Mutations in a nanobody modelled against RraB

The site on this target, the ribonuclease E inhibitor RraB from the Rhizobium/Agrobacterium group, poses a problem of mixed chemistry. It is largely helical, with methionine, leucine and isoleucine lying among histidine, amide and charged side chains. A binder has to cover the nonpolar surface without depriving the polar groups of hydrogen-bond partners. All structures and binding changes described here come from computation, and none has been observed experimentally.

Target sequence: MDDTFPDDEHGDVLRQMKEQGDDLSAPRDVDFSVVFPDEASAQSFIEIMKTHFDKIRYSKIETLEQPTWDVTATRFMIPSYREITQMEQLLGNAAAEFGGENDGWGCFSVIK

Starting nanobody: EVQLVESGGGLVQAGGSLRLSCVASGIDIELNFLAWYRQPPGNERDWVATIFDEWTGLADSVKGRFTVSRDNAKNTLYLQMNSLEPEDTATYYCWDITNAIWGQGTLVTVSS

Folding the sequences together gives this model.
């Protein structure tokens, strides 16, 4: 019981992964997404973050209302609840400086 | 009370060196994403350096001249500035991105 995930968005994802047989102690590429209202803001964010991630890329996402710029930062890590939530907070705070916000995270499963 | 306090700024001749300090109180900076920014007179804040875990990042304009580091025992972030140029004149700020906290700034003036 002490090892259960918190009852929140990130905890729910990790719980579902574990229930589907994912080996959560295995490190893997974890993708973190943030979105920005314009390309210049996305580029400014990437400039300060790029040496701290294994890979960063971005693309323009056309929507009916206005386009957005999706930045995906990839880090090879164990997807623990603590590290995922700390990274989401870090990326959200950095993105907010440039008018952006978190847009989720994900990774491929590691089944054993 | 959580605070970041910068010091070490001053007047220096071109080619000289300064070391800036950012002392944190009320938080432990060891695991935090920390940054130096600077604001030249009449301009917006520009990124200078980041440090997270064991990795650092530097703006292209300061690579080879500036170094960022921290001393966890003193809860202090440093910026070592060598080969200073008049264009480095600015108020320098530290930023704890993890906690979304800025310092008050320390002025660096580089004269020819």
């Amino acid at each position: 019981m002490d090892d259960t995930f918190p009852d929140d968005e990130h905890g729910d994802v990790l719980r579902q992964m574990k229930e589907q047989g994912d080996d959560l102690s295995a490190p893997r590429d974890v993708d973190f997404s943030v979105v920005f209202p314009d390309e210049a803001s996305a580029q400014s964010f990437i400039e300060i973050m790029k040496t701290h991630f294994d890979k960063i890329r971005y693309s323009k996402i056309e929507t009916l209302e206005q386009p957005t710029w999706d930045v995906t930062a990839t880090r090879f890590m164990i997807p623990s609840y603590r590290e995922i939530t700390q990274m989401e907070q870090l990326l959200g705070n950095a993105a907010a400086e440039f008018g952006g916000e978190n847009d989720g995270w994900g990774c491929f499963s590691v089944i054993k | 009370e959580v605070q970041l306090v910068e010091s070490g700024g001053g007047l220096v001749q071109a080619g000289g060196s300064l070391r800036l300090s950012c002392v944190a109180s009320g938080i432990d900076i060891e695991l935090n994403f920390l940054a130096w920014y600077r604001q030249p007179p009449g301009n917006e804040r520009d990124w200078v350096a980041t440090i997270f875990d064991e990795w650092t990042g530097l703006a292209d304009s300061v690579k080879g001249r500036f170094t960022v580091s921290r001393d966890n025992a003193k809860n202090t972030l440093y910026l070592q500035m060598n080969s200073l140029e008049p264009e480095d004149t600015a108020t320098y700020y530290c930023w704890d991105i993890t906690n979304a906290i800025w310092g008050q700034g320390t002025l660096v003036t580089v004269s020819s």

Residues are numbered sequentially along each chain, not by an antibody scheme. At the start, binder F33 (CDR1) and T50 and F52 (CDR2) gather around target H52, and framework W47 rests on target E47 and I48. CDR3 lies along the target stretch from Q89 to E97. Each trial mutates the template, meaning the best design so far.

Trial 1. T50M+T98F makes predicted binding weaker. In the template, binder T50 packs against target H52 and hydrogen-bonds to it, while T98 in CDR3 makes backbone hydrogen bonds with target Q89 and N93. Both mutations replace a small hydroxyl-bearing side chain with a larger nonpolar one. The variant has no reliable pose, and either change could be responsible.

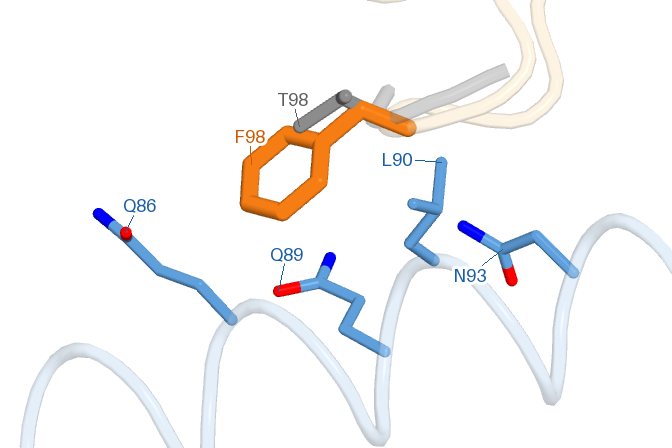
T98F near target Q89, L90 and N93, with the old side chain in gray, the new one in orange and target residues in blue. Only one of the repeated predictions is pictured each time, with dashes for its possible hydrogen bonds; the text goes by what most predictions agree on, which may be fewer bonds.

Trial 2. F52V+I97L is a poorer predicted binder. Binder F52 covers target H52 and L90, and I97 in CDR3 lies against L90, N93 and A94. Valine has less reach than the ring it replaces, and leucine branches differently from isoleucine. Either could loosen the packing, but the variant's placement is too uncertain to tell.

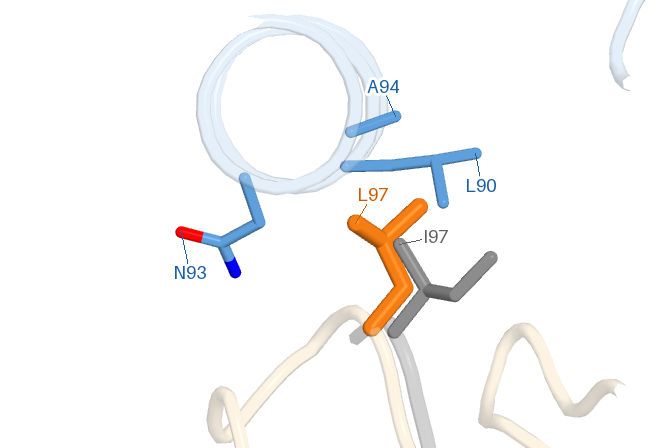
I97L, laid onto the template's pose, with target L90, N93 and A94.

Trial 3. With G57E, the modelled interaction gets weaker. Binder G57 in CDR2 only grazes target T51 and H52, and the glutamate variant does not settle into a dependable pose. A long side chain may be hard to accommodate here.

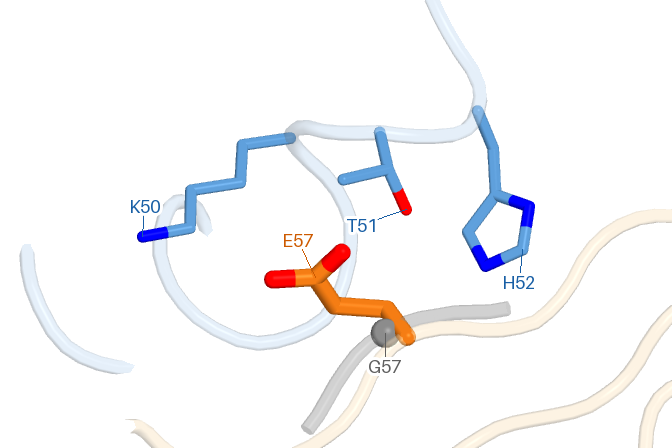
G57E beside target K50, T51 and H52.

Trial 4. For I51P+N99V, predicted binding is weaker, and the complex is poorly defined. Binder I51 in CDR2 and N99 in CDR3 make only marginal contact with target H52 and N93, respectively, so contacts explain little. Proline removes a backbone NH and restricts the chain, which might disturb the neighbouring binder residues T50 and F52.

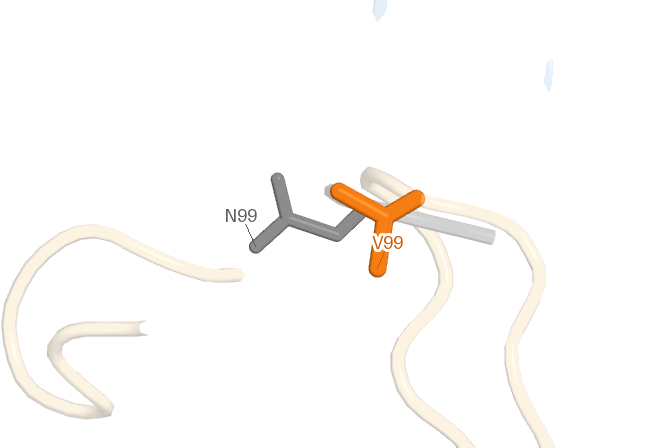
N99V, laid onto the template's pose, with no target residue close enough to draw.

Trial 5. I51M+D53V gives a poorer predicted binder. Both positions are in CDR2, where I51 brushes target H52 and D53 is at the edge of contact with target R75. Valine removes a negative charge near that arginine, a possible cost, but without a trustworthy pose the cause remains open.

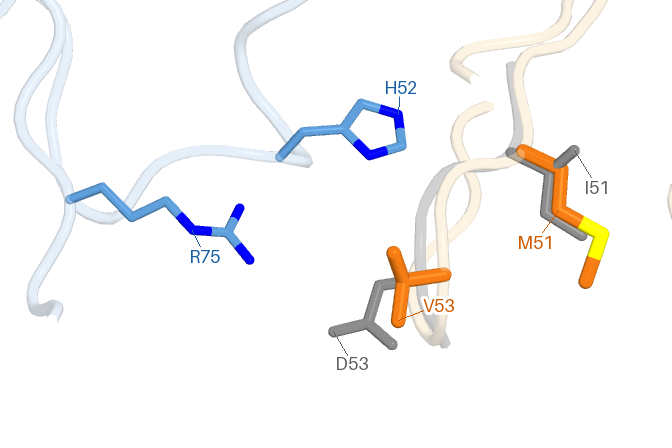
I51M and D53V, laid onto the template's pose, with target H52 and R75.

Trial 6. The modelled interaction gets weaker with F52R+I97L, and no clear binding mode emerges. Arginine puts a positive charge where the binder's phenyl ring covers target H52 and L90, which plausibly suits the leucine badly. Since I97L again alters the side chain facing target A94, the loss cannot be assigned to arginine alone.

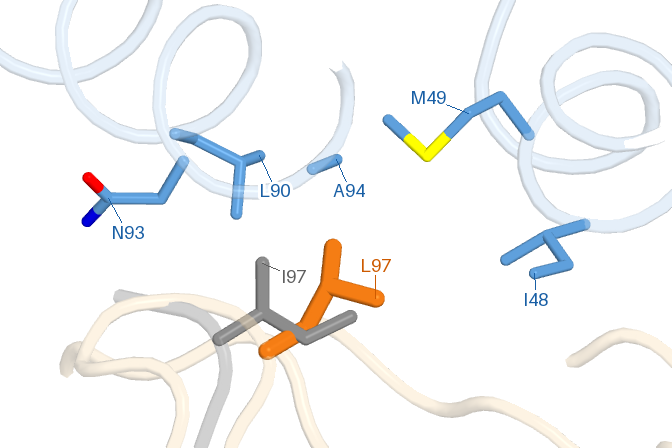
I97L with target I48, M49, L90, N93 and A94.

Trial 7. T50L+T98V leaves predicted binding weaker and the pose uncertain. Leucine cannot supply the hydroxyl that binder T50 offers target H52. Valine keeps the shape of T98, beside target Q89 and N93, but is also nonpolar. Together with trial 1, this suggests that at least one threonine is useful for its polarity. The starting design remains the template.

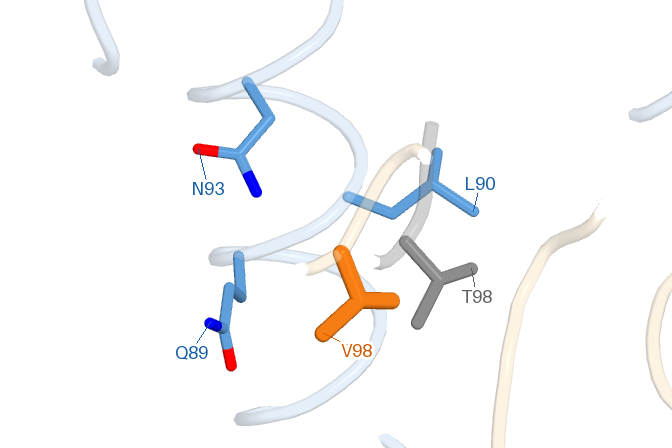
T98V near target Q89, L90 and N93.

Trial 8. L31R+G57D is a much better predicted binder. Position 31 in CDR1 has no lasting target contact as either residue. Where glycine only skims the surface, binder D57 packs against target T51 and hydrogen-bonds to it, while I97 loses its packing on target L90 and N93. The short carboxylate is a plausible source of the gain, although this trial does not separate the mutations. Both enter the template.

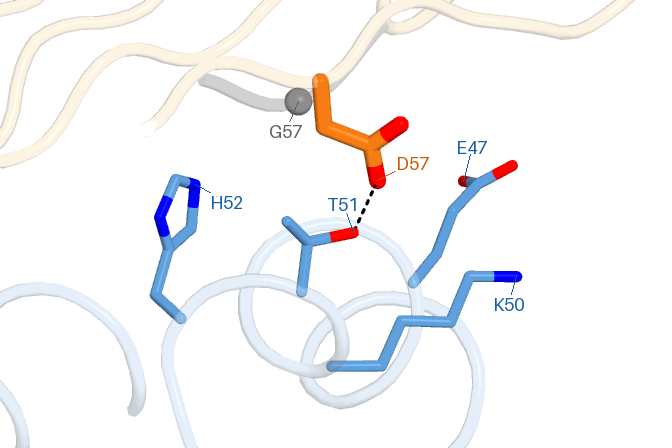
G57D with target E47, K50, T51 and H52.

Trial 9. D57Q makes predicted binding much weaker. Like aspartate, the binder's glutamine packs on and hydrogen-bonds to target T51. It also reaches target K50 and the backbone of E47, and binder I97 regains target L90, so the contacts do not account for the loss. Given the result for glutamate in trial 3, the position appears to favor a short acid over longer side chains, charged or neutral.

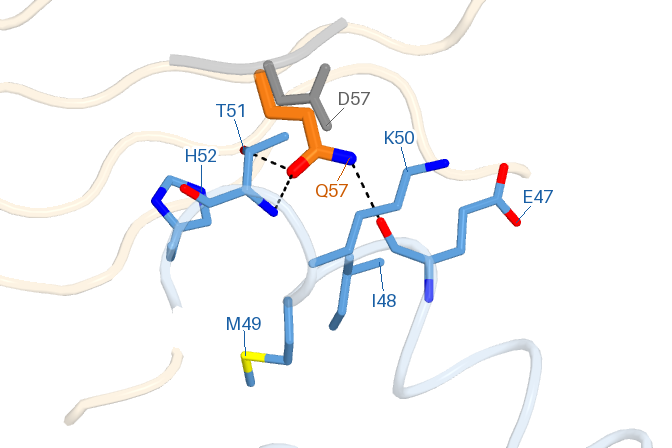
D57Q beside the target stretch from E47 to H52.

Trial 10. With F33T, the modelled interaction gets much weaker. Binder F33 spans target M49, H52 and L90. Threonine keeps the latter two and hydrogen-bonds to H52, but gives up M49, and binder T50 loses its hydrogen bond to H52 and its packing on H52 and I48. Elsewhere, binder Y37 and W95 meet target I48, and D57 forms a salt bridge with target K50. These additions apparently cannot replace the fit around the ring.

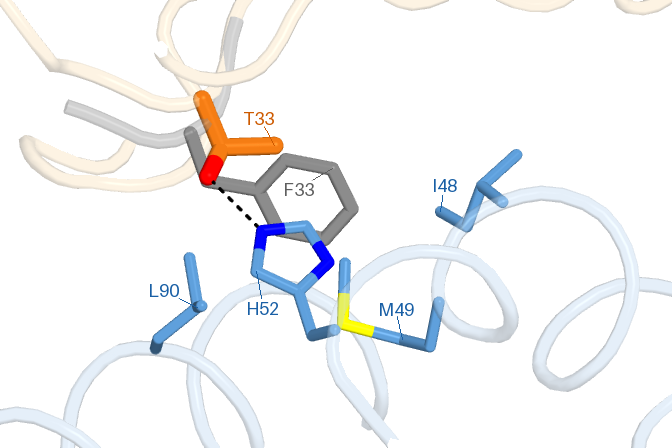
F33T with target I48, M49, H52 and L90.

Trial 11. T98L is a far poorer predicted binder, with no dependable pose. The template's T98 makes a backbone hydrogen bond with target N93, which leucine could in principle preserve. Threonine may instead help shape CDR3 or suit its polar surroundings, an inference consistent with the phenylalanine and valine variants.

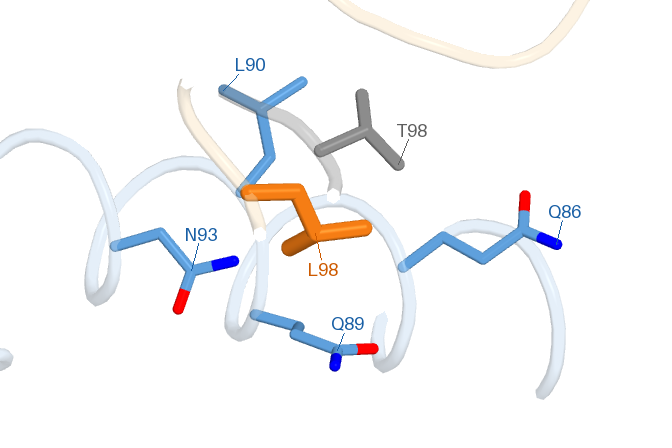
T98L, laid onto the template's pose, near target Q86, Q89, L90 and N93.

Trial 12. For T56H+I97L, predicted binding is much weaker. Binder T56 in CDR2 now only skirts target T51 and H52, whereas I97 packs on A94 and makes a backbone hydrogen bond with N93. The variant cannot be placed reliably. Every variant containing I97L has lost ground, hinting at a preference for isoleucine's branching, but each carries another mutation.

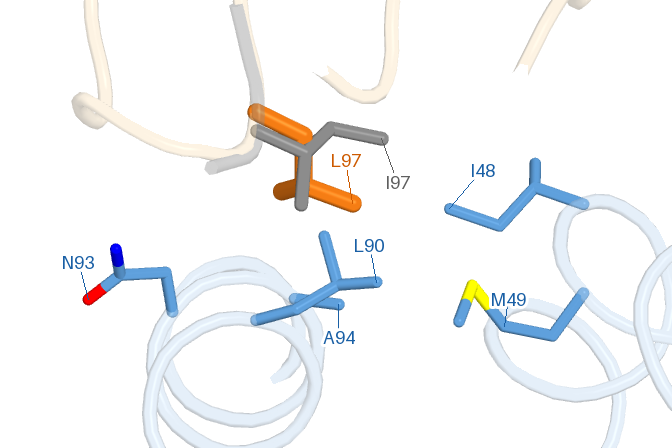
I97L shown against target L90, N93 and A94, with I48 and M49 also drawn.

Trial 13. F33E+F52Y makes the modelled interaction much weaker and leaves the pose unresolved. The binder's phenylalanines share target H52 and L90, with F33 also on M49 and F52 on M87. Glutamate brings a charge to this mostly nonpolar patch, where shedding water would be costly. Tyrosine keeps the ring and adds a hydroxyl, and its own effect is unknown.

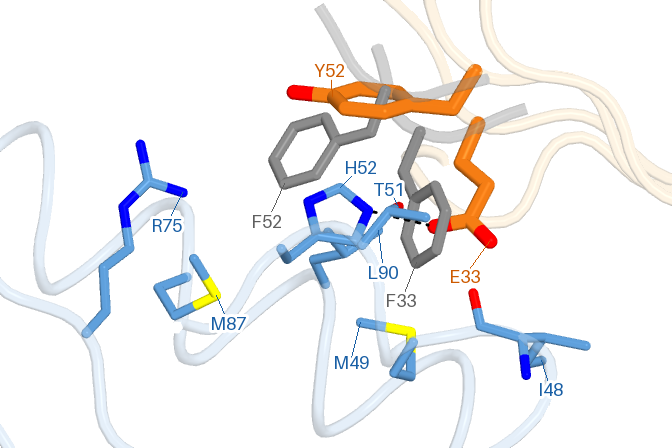
F33E and F52Y with target M49, H52, R75, M87 and L90.

Trial 14. F33R+T56S yields a much poorer predicted binder whose placement is uncertain. Serine merely removes a methyl group near target T51 and H52, while arginine replaces the ring on M49, H52 and L90. The latter is the likelier cause, given trial 10, but it is not isolated here.

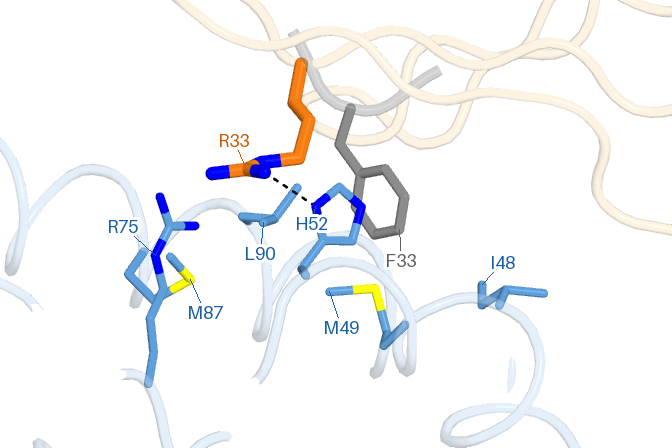
F33R among target I48, M49, H52, R75, M87 and L90.

Trial 15. Predicted binding is much weaker with F33I, and no convincing pose remains. Isoleucine is nonpolar, so that property alone does not suffice at binder position 33. All the replacements tried are consistent with a need for a broad, flat ring across target M49, H52 and L90. The design from trial 8 is still the template.

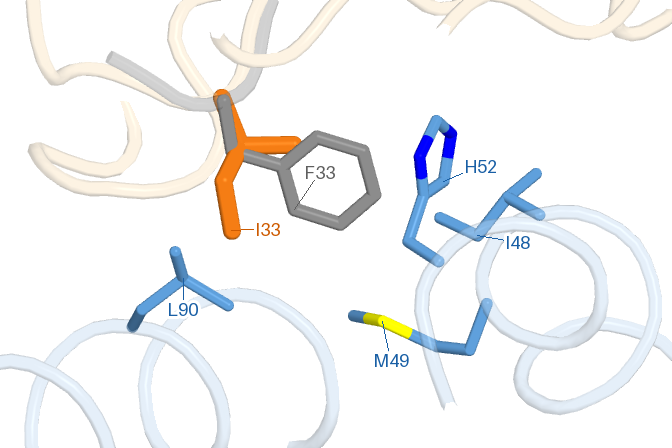
F33I, laid onto the template's pose, with target I48, M49, H52 and L90.

Trial 16. With F52W+D53E, the modelled interaction gets stronger. Binder W52 keeps the phenylalanine's contacts with target H52, M87 and L90, and its larger ring extends to target F53 and R75. Binder D53 has no persistent partner, but the longer E53 forms a salt bridge with R75. Either added reach could contribute, and both mutations are carried forward.

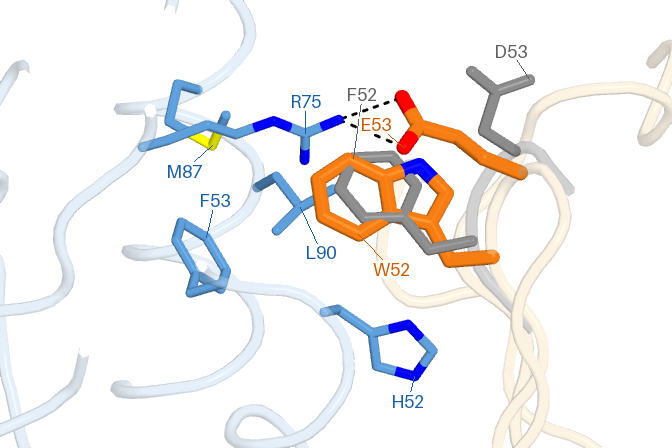
F52W and D53E with target H52, F53, R75, M87 and L90.

Trial 17. E53V is a much poorer predicted binder. The salt bridge to target R75 disappears, and the binder's valine finds no stable contact in its place. Because W52 is retained, this isolates the importance of position 53, most plausibly through its charge pairing. The template keeps E53.

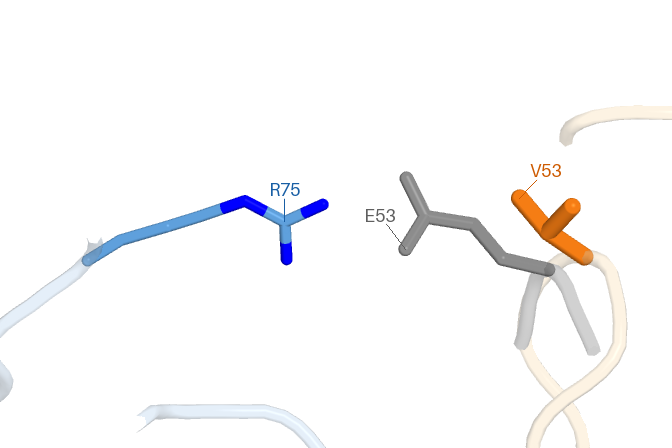
E53V beside target R75.

Trial 18. R31L leaves predicted binding essentially unchanged. Neither side chain at this CDR1 position holds a contact with the target. Restoring the original leucine at no evident cost points to G57D as the source of the gain in trial 8. The template keeps R31.

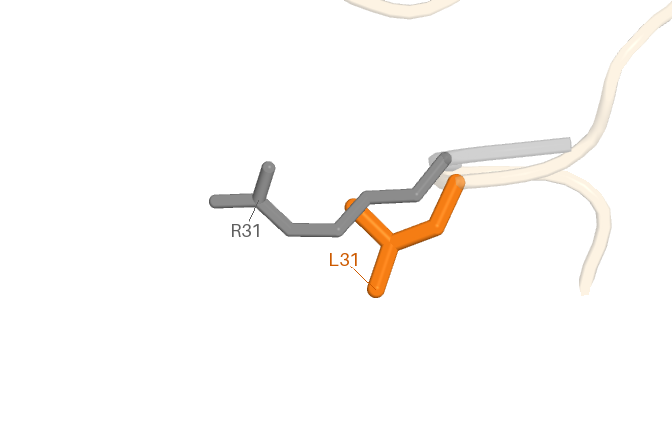
R31L, with no target residue near enough to draw.

Trial 19. For W55I, predicted binding is stronger. Binder W55 in CDR2, despite its size, makes only glancing contact with target T51 and H52, whereas isoleucine packs against H52. The compact side chain presumably fits closer to the histidine. This variant becomes the template.

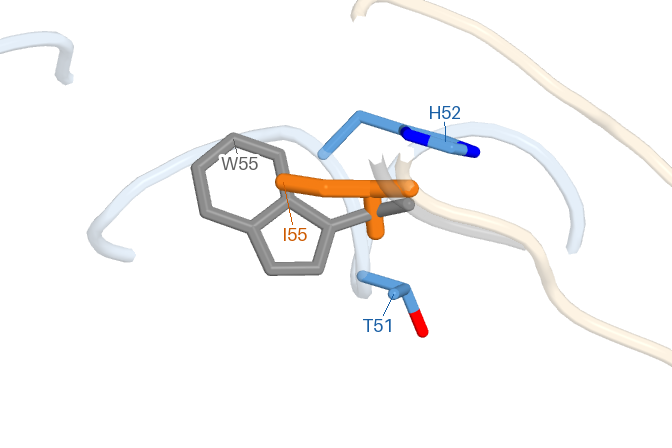
W55I with target T51 and H52.

The best design overall carries L31R+F52W+D53E+W55I+G57D. It is a much better predicted binder than the start, and its interface is modelled with confidence.

Final nanobody: EVQLVESGGGLVQAGGSLRLSCVASGIDIERNFLAWYRQPPGNERDWVATIWEEITDLADSVKGRFTVSRDNAKNTLYLQMNSLEPEDTATYYCWDITNAIWGQGTLVTVSS

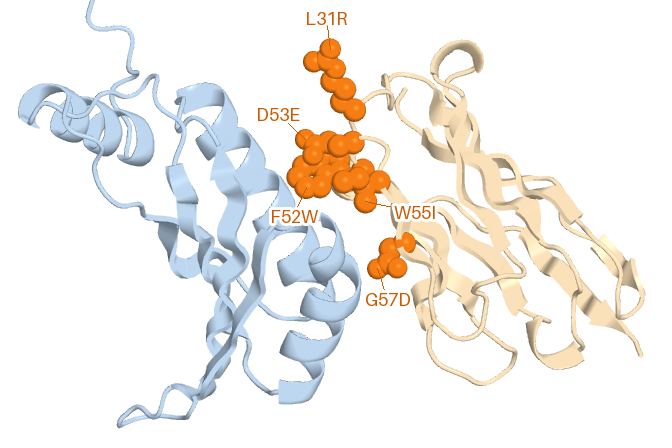
The final complex, with the target in pale blue, the binder in pale orange and the side chains that differ from the start as orange spheres.

The predictions favor a binder that surrounds target H52 and covers the adjoining M49, M87 and L90. This calls for phenylalanine at binder position 33, a large aromatic at 52 and a compact nonpolar side chain at 55, with T50 hydrogen-bonding to the histidine. Acids of suitable length complete the patch: glutamate at 53 to reach target R75, and aspartate at 57 to meet target T51.

In CDR3, the favored arrangement keeps I97 on target L90 and A94, with backbone hydrogen bonds from I97 and T98 to target N93. Binder W47 on target E47 and I48, A100 on N93, and W95 and W102 on E97 also support the modelled interface, although none is tested by mutation. Position 31 accepts leucine or arginine.

The predictions disfavor losing the ring at 33, replacing the acid at 53 with valine, lengthening the side chain at 57 and placing leucine at 98. Nonpolar residues at 50, valine or arginine at 52 and leucine at 97 are also suspect, though each appears only alongside another mutation.